# Minibinder variants against UPF0102 protein ISG29_02095

The target is UPF0102 protein ISG29_02095 from Actinomycetes.

Target sequence: MTRSTTQQTHPPAPADPNHRTAVRPTARQALGAYGERVAAAHLVEQGLSVLDRNWHGEAGEIDLVLRDGDALVVCEVKTRSGEVGGEPHEAVTPVKVDRMRALAEEWQVARGLRAPEVRLDLVAVWQSGRGAARLEHVRGLI

Starting binder sequence: PREISPAELERLYEEDPDKFRRVGEMLIERLRERGEDIDVDPDNLTLPEVYALLYEGSPDLELIARVHDYLASQ

Here is the predicted structure of the unmutated complex.
Amino acid sequence: MTRSTTQQTHPPAPADPNHRTAVRPTARQALGAYGERVAAAHLVEQGLSVLDRNWHGEAGEIDLVLRDGDALVVCEVKTRSGEVGGEPHEAVTPVKVDRMRALAEEWQVARGLRAPEVRLDLVAVWQSGRGAARLEHVRGLI
Amino acid sequence: PREISPAELERLYEEDPDKFRRVGEMLIERLRERGEDIDVDPDNLTLPEVYALLYEGSPDLELIARVHDYLASQ
């Protein structure tokens, strides 16, 4: 009788998880996910290729992993709504840079490759809600 | 279906806000079809919210296709 597992011993289940609790994302969740897509599109326009998104390692998560010629780029994306009062300098600390370096190493081990150059980048994205996003791209964090 | 990019949404909002509003109405209609009881003014949807309704979790392929068809039909 063919393929079916649809006639198994359990009843069919309605497969619609969209009716669960939070169908609509919070404004913050939507903002963050959107900002990562905006950043990726910007970087692709600059000539980079996206290799991974939201990759999880032992030291944390990488927002974007990209290739820029011979360089592997690990990029942190920070998204803010409108003009946020916070200071830009709070986005880059020595601890964060060290974590990004560790994650870049983890990613290369997991993929079984070694890039000739590794670079750590930051993209800041400002989104006012209904207009074009604004971006600032910091190449090569120290 | 092909991703509707942030750049496409930005262009739509800037160049044809009536179509952007109609896309928002389609999103709301889709939520109601899925059993959501919502009362949202499409004029209050932001670009991140529109994108999330299309793509967060599992992409809503039927909705994405409807949006593409609408935009192609002008």
């Amino acid at each position: 009788m063919t393929r079916s597992t649809t006639q198994q011993t359990h009843p069919p289940a309605p497969a619609d998880p969209n009716h669960r609790t939070a169908v609509r994302p919070t404004a913050r969740q939507a903002l963050g996910a959107y900002g990562e897509r905006v950043a990726a599109a910007h970087l692709v326009e600059q000539g980079l290729s996206v290799l991974d998104r939201n990759w999880h390692g032992e030291a944390g998560e990488i927002d974007l992993v990209l290739r820029d010629g011979d360089a592997l780029v690990v990029c942190e994306v920070k998204t803010r709504s409108g003009e946020v009062g916070g200071e830009p300098h709070e986005a880059v600390t020595p601890v964060k840079v060290d974590r990004m370096r560790a994650l870049a190493e983890e990613w290369q081990v997991a993929r079984g490759l070694r890039a000739p150059e590794v670079r750590l980048d930051l993209v800041a994205v400002w989104q006012s809600g209904r207009g074009a996003a604004r971006l600032e791209h910091v190449r090569g964090l120290i | 279906p092909r991703e509707i990019s942030p750049a496409e949404l930005e262009r739509l909002y800037e160049e044809d806000p009536d179509k952007f509003r109609r896309v928002g109405e389609m999103l709301i209609e889709r939520l109601r079809e899925r059993g959501e009881d919502i009362d949202v003014d499409p004029d209050n949807l932001t670009l991140p919210e529109v994108y999330a309704l299309l793509y967060e979790g599992s992409p809503d392929l039927e909705l994405i296709a409807r949006v593409h068809d609408y935009l192609a039909s002008q």

All structures and binding effects described here are computed predictions, not measurements.

## The Tyr34 face and the Gly129 loop of the target

The first variant carries L47I, and predicted affinity rises. In the binder's third helix, Leu47 lies against target Tyr34 and Arg130 and shares a backbone hydrogen bond with Gly129. Ile47 keeps these contacts and also fits against target Gly129 and Gly131. Elsewhere, binder Glu10 gains hydrogen bonds to target Tyr34 and Gln127, and the backbone of binder Pro6 bonds to Tyr34, while binder Leu45 loses its backbone bond to Arg130. Isoleucine branches nearer the backbone than leucine, which may suit the shape of this target loop. The variant becomes the working design.

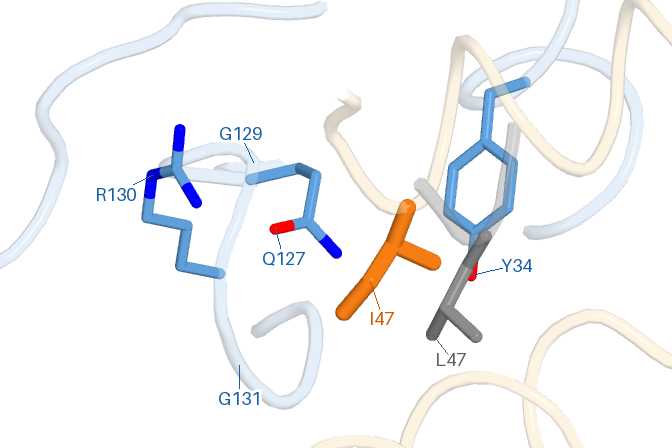
L47I, with the old side chain in gray, the new one in orange, and target Tyr34, Gln127, Gly129, Arg130 and Gly131 in blue. The close-ups each come from a single predicted structure, whose polar contacts are dashed; the text follows the consensus of the predictions, so the two can differ.

E10D brings a large predicted loss. From the binder's first helix, Glu10 hydrogen-bonds to target Tyr34, Gln127 and the backbone of Ala133, and rests against Tyr34 and Ala132. With Asp10, the binder cannot be placed reliably on the target. Aspartate keeps the charge but is one carbon shorter, so reach probably matters here.

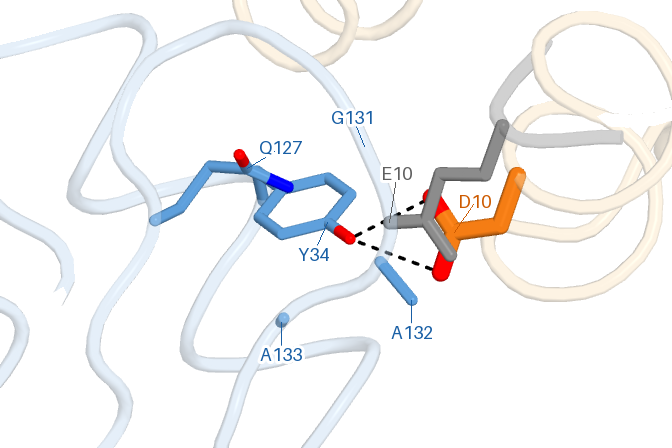
E10D beside target Tyr34, Gln127, Ala132 and Ala133.

With T46D, predicted affinity falls sharply. Binder Thr46, in the loop just before the third helix, sits against target Gly129, and the Asp46 variant yields no dependable model of the complex. One possible reason is the cost of stripping water from a charged group so close to the target's backbone.

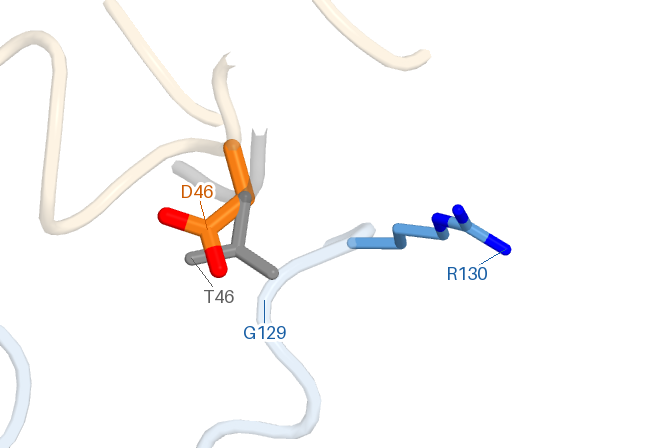
T46D near target Gly129 and Arg130.

## The binder's central loop and the start of its third helix

The next swap, V40F, gives a predicted gain. Val40, in the loop between the binder's second and third helices, only grazes target Arg24. Phe40 instead lies against target Pro25, Thr26, Ala27 and Ala30, where a loop runs into a helix. The binder shifts on the target, and its Asn44 gains a hydrogen bond to target Arg130. The broad aromatic ring seems to cover a patch of small residues that valine cannot reach. V40F joins L47I in the working design.

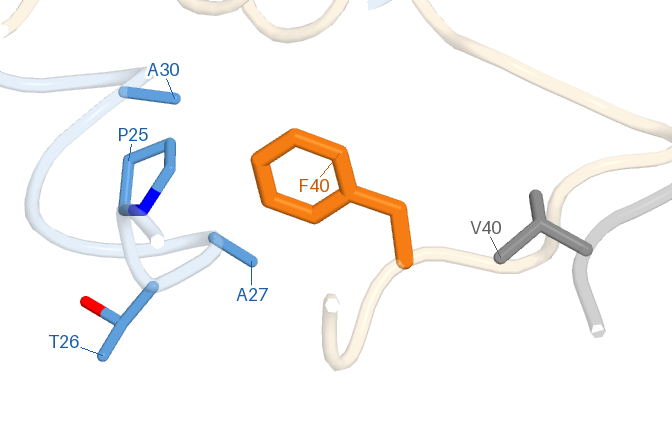
V40F with target Pro25, Thr26, Ala27 and Ala30, the old binder laid onto the new pose.

At the same position, F40I makes predicted affinity fall steeply. Ile40 holds no lasting contact with the target, leaving the patch from Pro25 to Ala30, and binder Asn44 loses its added bond to target Arg130. New contacts of binder Glu3 with target Arg37, and binder Pro48 with target Ala30, do not compensate. Being hydrophobic is apparently not enough without the ring's size and shape.

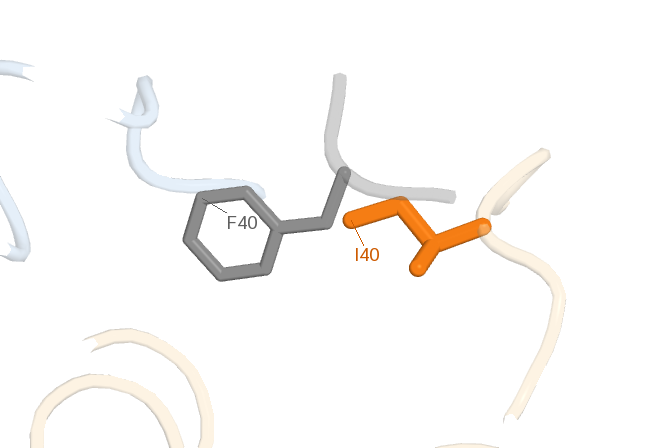
F40I, with the old binder laid onto the new pose and no target residue close enough to draw.

I47Y produces a large predicted loss. Binder Ile47 nestles among target Tyr34, Gly129, Arg130 and Gly131, whereas the Tyr47 variant has no trustworthy bound arrangement. The two backbones are close enough here to hydrogen-bond, which probably leaves too little room for a tyrosine ring.

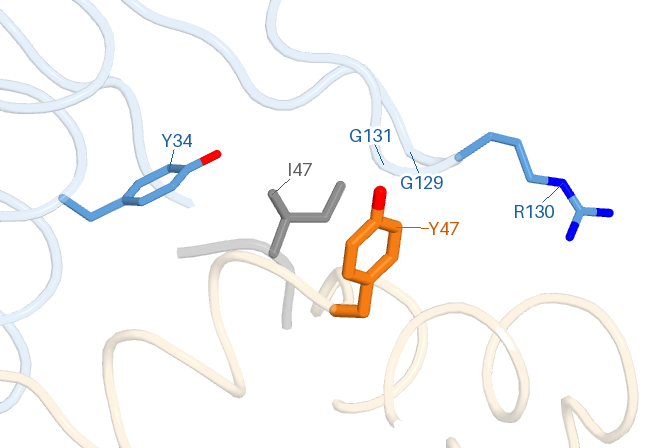
I47Y among target Tyr34, Gly129, Arg130 and Gly131.

When G35E and I47L are made together, predicted affinity falls. Binder position 35, in the central loop, has no persistent target contact as either glycine or glutamate. Leu47 keeps the backbone bond to target Gly129 but gives up the close fit against Gly129 and Gly131. The hydrogen bonds from binder Pro6 and Glu10 to target Tyr34 disappear, as does that from Glu10 to Gln127. This mirrors the first variant, so leucine is the likely cause, though G35E may contribute.

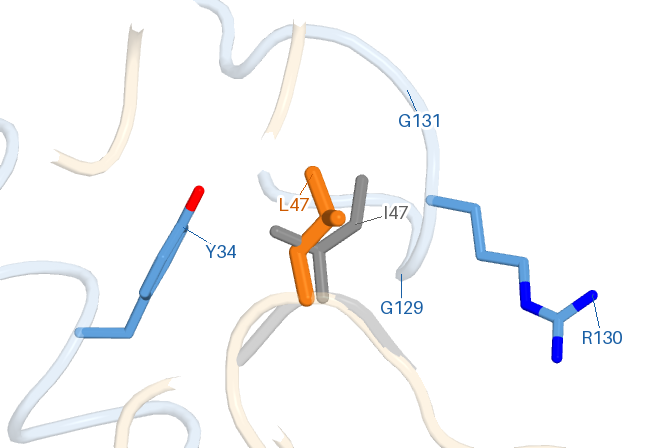
I47L with target Tyr34, Gly129, Arg130 and Gly131.

A large predicted loss follows N44W. In the binder's central loop, Asn44 hydrogen-bonds to target Arg130 through both backbone and side chain. With Trp44, no convincing complex emerges. Tryptophan is much bulkier and has no side-chain oxygen to accept a bond from arginine, and either difference could be responsible.

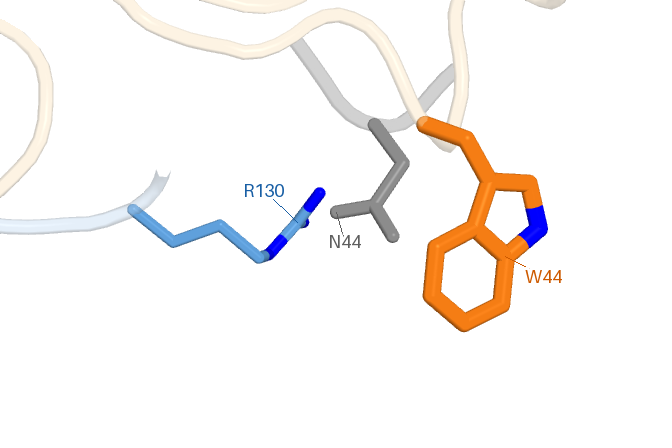
N44W next to target Arg130.

## Along the target from Arg24 to Arg37

Pairing D37E with A52Y makes predicted affinity rise. In the binder's central loop, Asp37 only brushes target Ala22 and Arg24, while the longer Glu37 lies along Arg24 and forms a salt bridge with it. In the third helix, Ala52 touches only target Ala30, while Tyr52 spreads over Pro25, Gln29, Ala30 and Ala33.

Binder Ile38 now also meets target Pro25, and binder Asp39 shares a backbone hydrogen bond with that proline. Binder Glu10 settles against target Ala133, while Phe40 lets go of Ala30. Both swaps plausibly help by reaching farther, but their contributions cannot be separated. Both enter the working design.

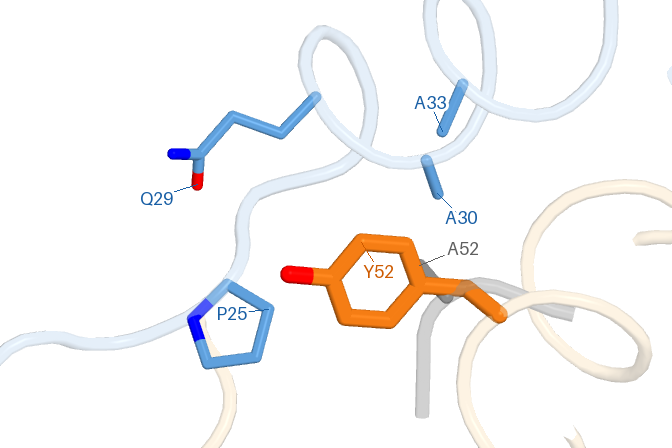
A52Y with target Pro25, Gln29, Ala30 and Ala33.

The variant combining E10W and I38Y shows a large predicted loss. It replaces the binder glutamate that bonds to target Tyr34, Gln127 and Ala133, along with the loop isoleucine that touches target Pro25. The resulting placement is too uncertain for new contacts to be read. Losing the carboxylate is a reasonable suspect, but either new ring might also crowd its site.

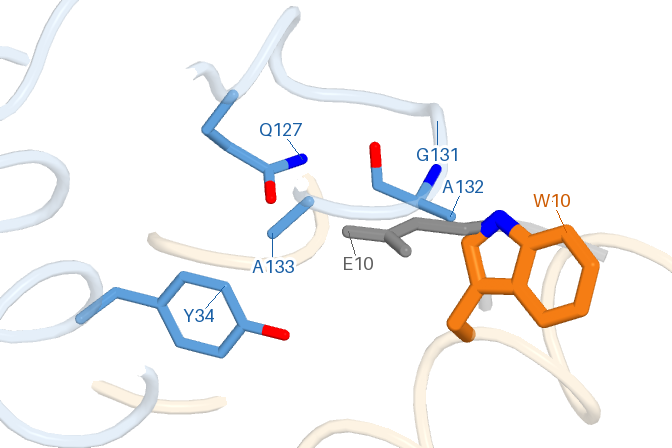
E10W beside target Tyr34, Gln127, Ala132 and Ala133.

Predicted affinity falls markedly with P48V. Early in the binder's third helix, Pro48 touches both the target helix, at Ala30, Leu31 and Tyr34, and the neighboring Gln127 and Gly129. Val48 retains only the helix contacts. The backbone bonds from binder Pro6 to target Tyr34 and from binder Asp39 to target Pro25 also go, and Glu10 no longer rests against Ala133. Proline's compact, rigid ring may hold the binder where it can meet both target segments.

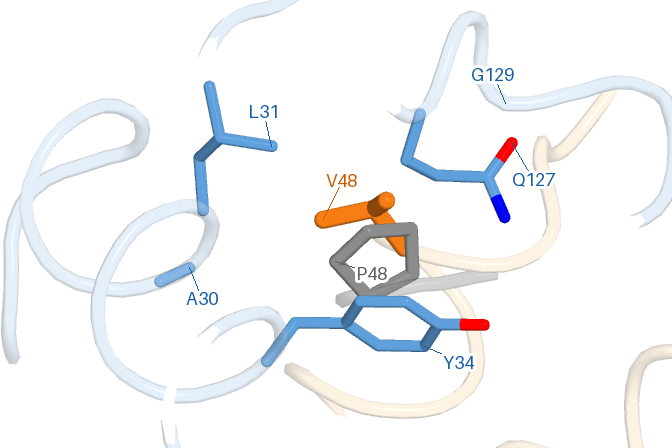
P48V among target Ala30, Leu31, Tyr34, Gln127 and Gly129.

Y52R leads to a large predicted loss. Binder Arg52 touches target Thr26 and Ala30, abandoning the tyrosine's contacts with Pro25, Gln29 and Ala33. Binder Glu37 also parts from target Arg24, salt bridge included, and Ile38 from Pro25. A flexible, charged chain probably covers this mostly nonpolar patch less well than a flat ring.

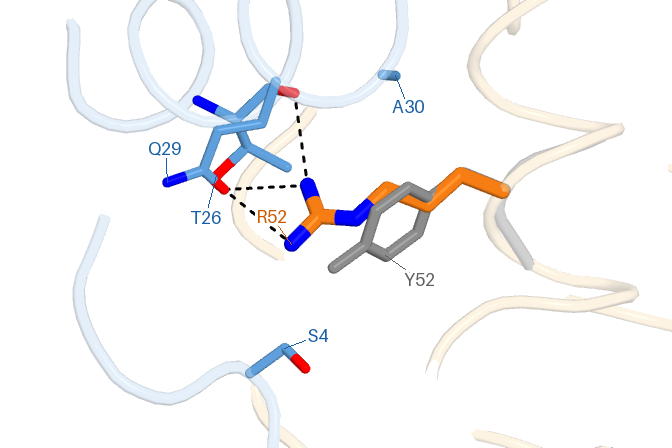
Y52R with target Ser4, Thr26, Gln29 and Ala30, the old binder laid onto the new pose.

With E3Y and D39L together, predicted affinity falls a long way. Near the binder's N-terminus, Glu3 forms a salt bridge with target Arg37, but Tyr3 finds no stable partner. In the central loop, Leu39 still touches target Thr26 but lacks the backbone bond that Asp39 makes to Pro25. Binder Glu37 and Ile38 again lose target Arg24 and Pro25, although binder Glu10 and Phe40 pick up Gly131 and Ala30, respectively. The missing charge pair, a rearranged loop or both could explain the result.

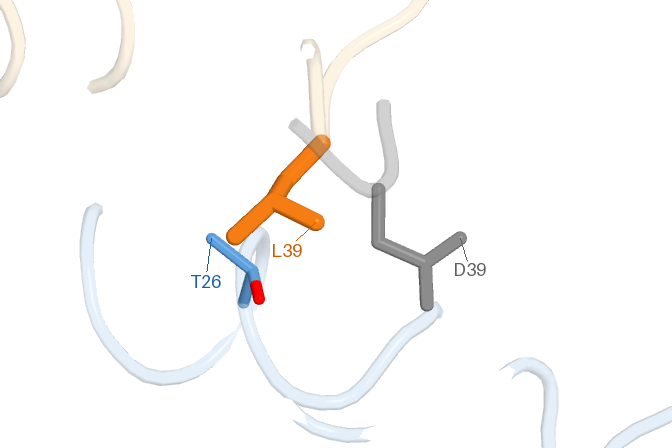
D39L beside target Thr26, the old binder laid onto the new pose.

F40V restores the starting residue, at a large predicted loss. Binder Phe40 covers target Pro25, Thr26 and Ala27, while Val40 meets only Arg24. The neighboring binder residues Glu37 and Ile38 lose their hold on Arg24 and Pro25 as well. Taken with F40I, this suggests that the ring helps seat the loop in a way that smaller branched side chains cannot.

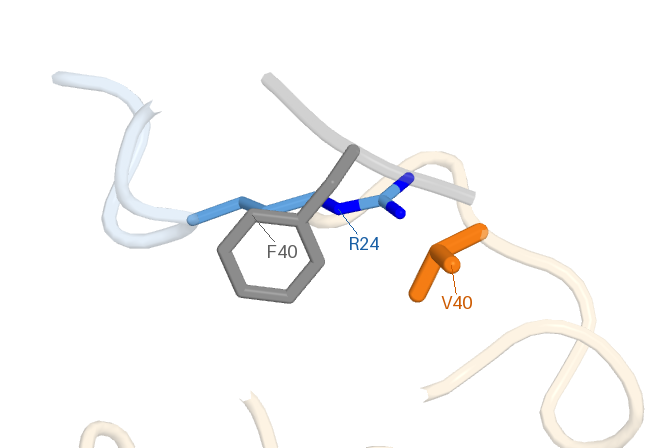
F40V near target Arg24, the old binder laid onto the new pose.

## The target segment from Gln127 to Ala133

Combining N44D with I47V causes a steep fall in predicted affinity. In the working design, Asn44 bonds to target Arg130, and Ile47 fits between target Tyr34 and the Gly129 loop. The variant gives no reliable binding geometry, so contacts cannot show which swap is responsible. Aspartate might be expected to suit an arginine partner, but it could alter the binder's loop, and the smaller valine could leave a gap.

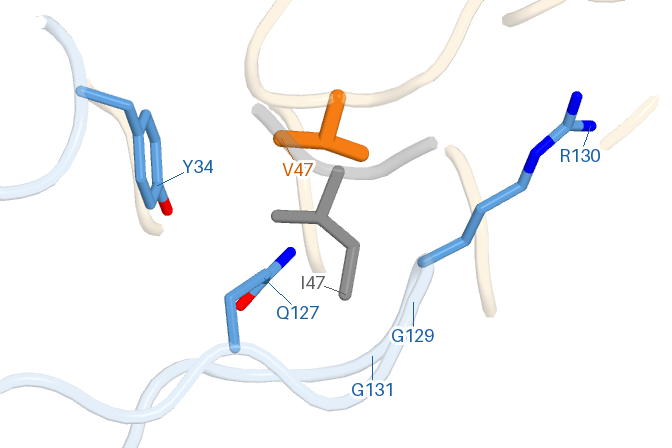
I47V with target Tyr34, Gln127, Gly129, Arg130 and Gly131.

For E10Y, the predicted loss is large. Binder Tyr10 leans on target Gly131 and Ala132 but makes none of the glutamate's hydrogen bonds to Tyr34, Gln127 and Ala133. Binder Asn44 loses its backbone bond to target Arg130, and Ile47 its close fit against Gly129 and Arg130. Together with the aspartate and tryptophan variants, this points to a need for both glutamate's length and its hydrogen-bonding tip.

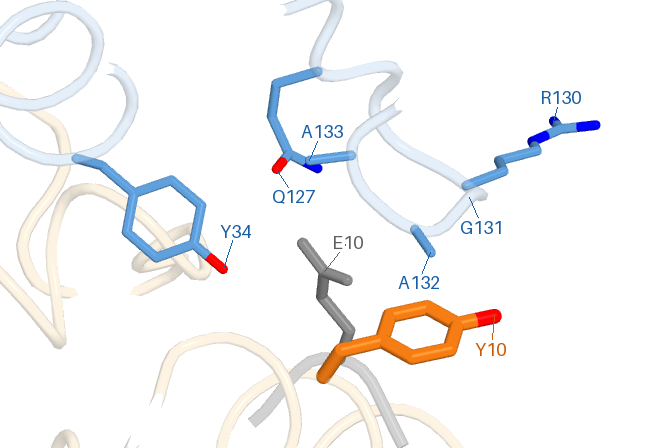
E10Y among target Tyr34, Gln127, Arg130, Gly131, Ala132 and Ala133.

## The whole interface

The best design of the series carries D37E, V40F, L47I and A52Y. Its predicted affinity is far above that of the start, and its interface is modelled with confidence.

Final binder sequence: PREISPAELERLYEEDPDKFRRVGEMLIERLRERGEEIDFDPDNLTIPEVYYLLYEGSPDLELIARVHDYLASQ

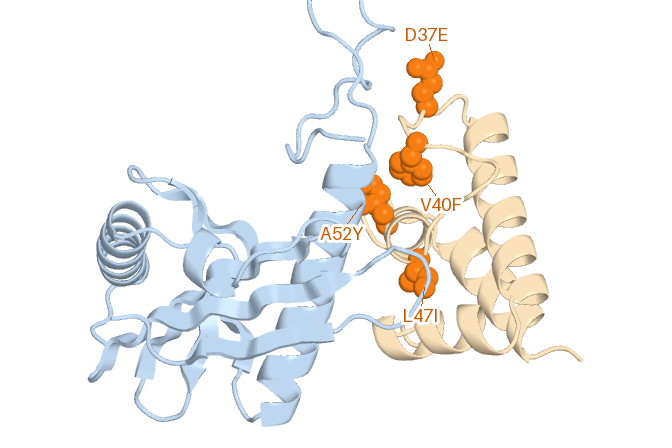
The final complex, with the target in pale blue, the binder in pale orange, and the side chains that differ from the start as orange spheres.

Around target Tyr34 and the segment from Gln127 to Ala133, the predictions favor a close fit. On the binder, that means glutamate at 10 for its hydrogen bonds, isoleucine at 47 and proline at 48 for shape, asparagine at 44 facing Arg130, and threonine at 46 against Gly129.

Along the target from Arg24 to Ala33, they favor aromatic cover from binder Phe40 and Tyr52, with Ile38 and the Asp39 backbone meeting target Pro25. The best design also pairs binder Glu37 with target Arg24 and binder Glu3 with target Arg37, though neither position is varied alone.

The predictions disfavor a shorter or aromatic side chain at binder position 10, valine or isoleucine at 40, tryptophan at 44, aspartate at 46, leucine or tyrosine at 47, valine at 48 and arginine at 52. New rings appear to suit the small target residues around Pro25 and Ala30, but not the closely fitted sites beside the Gly129 loop.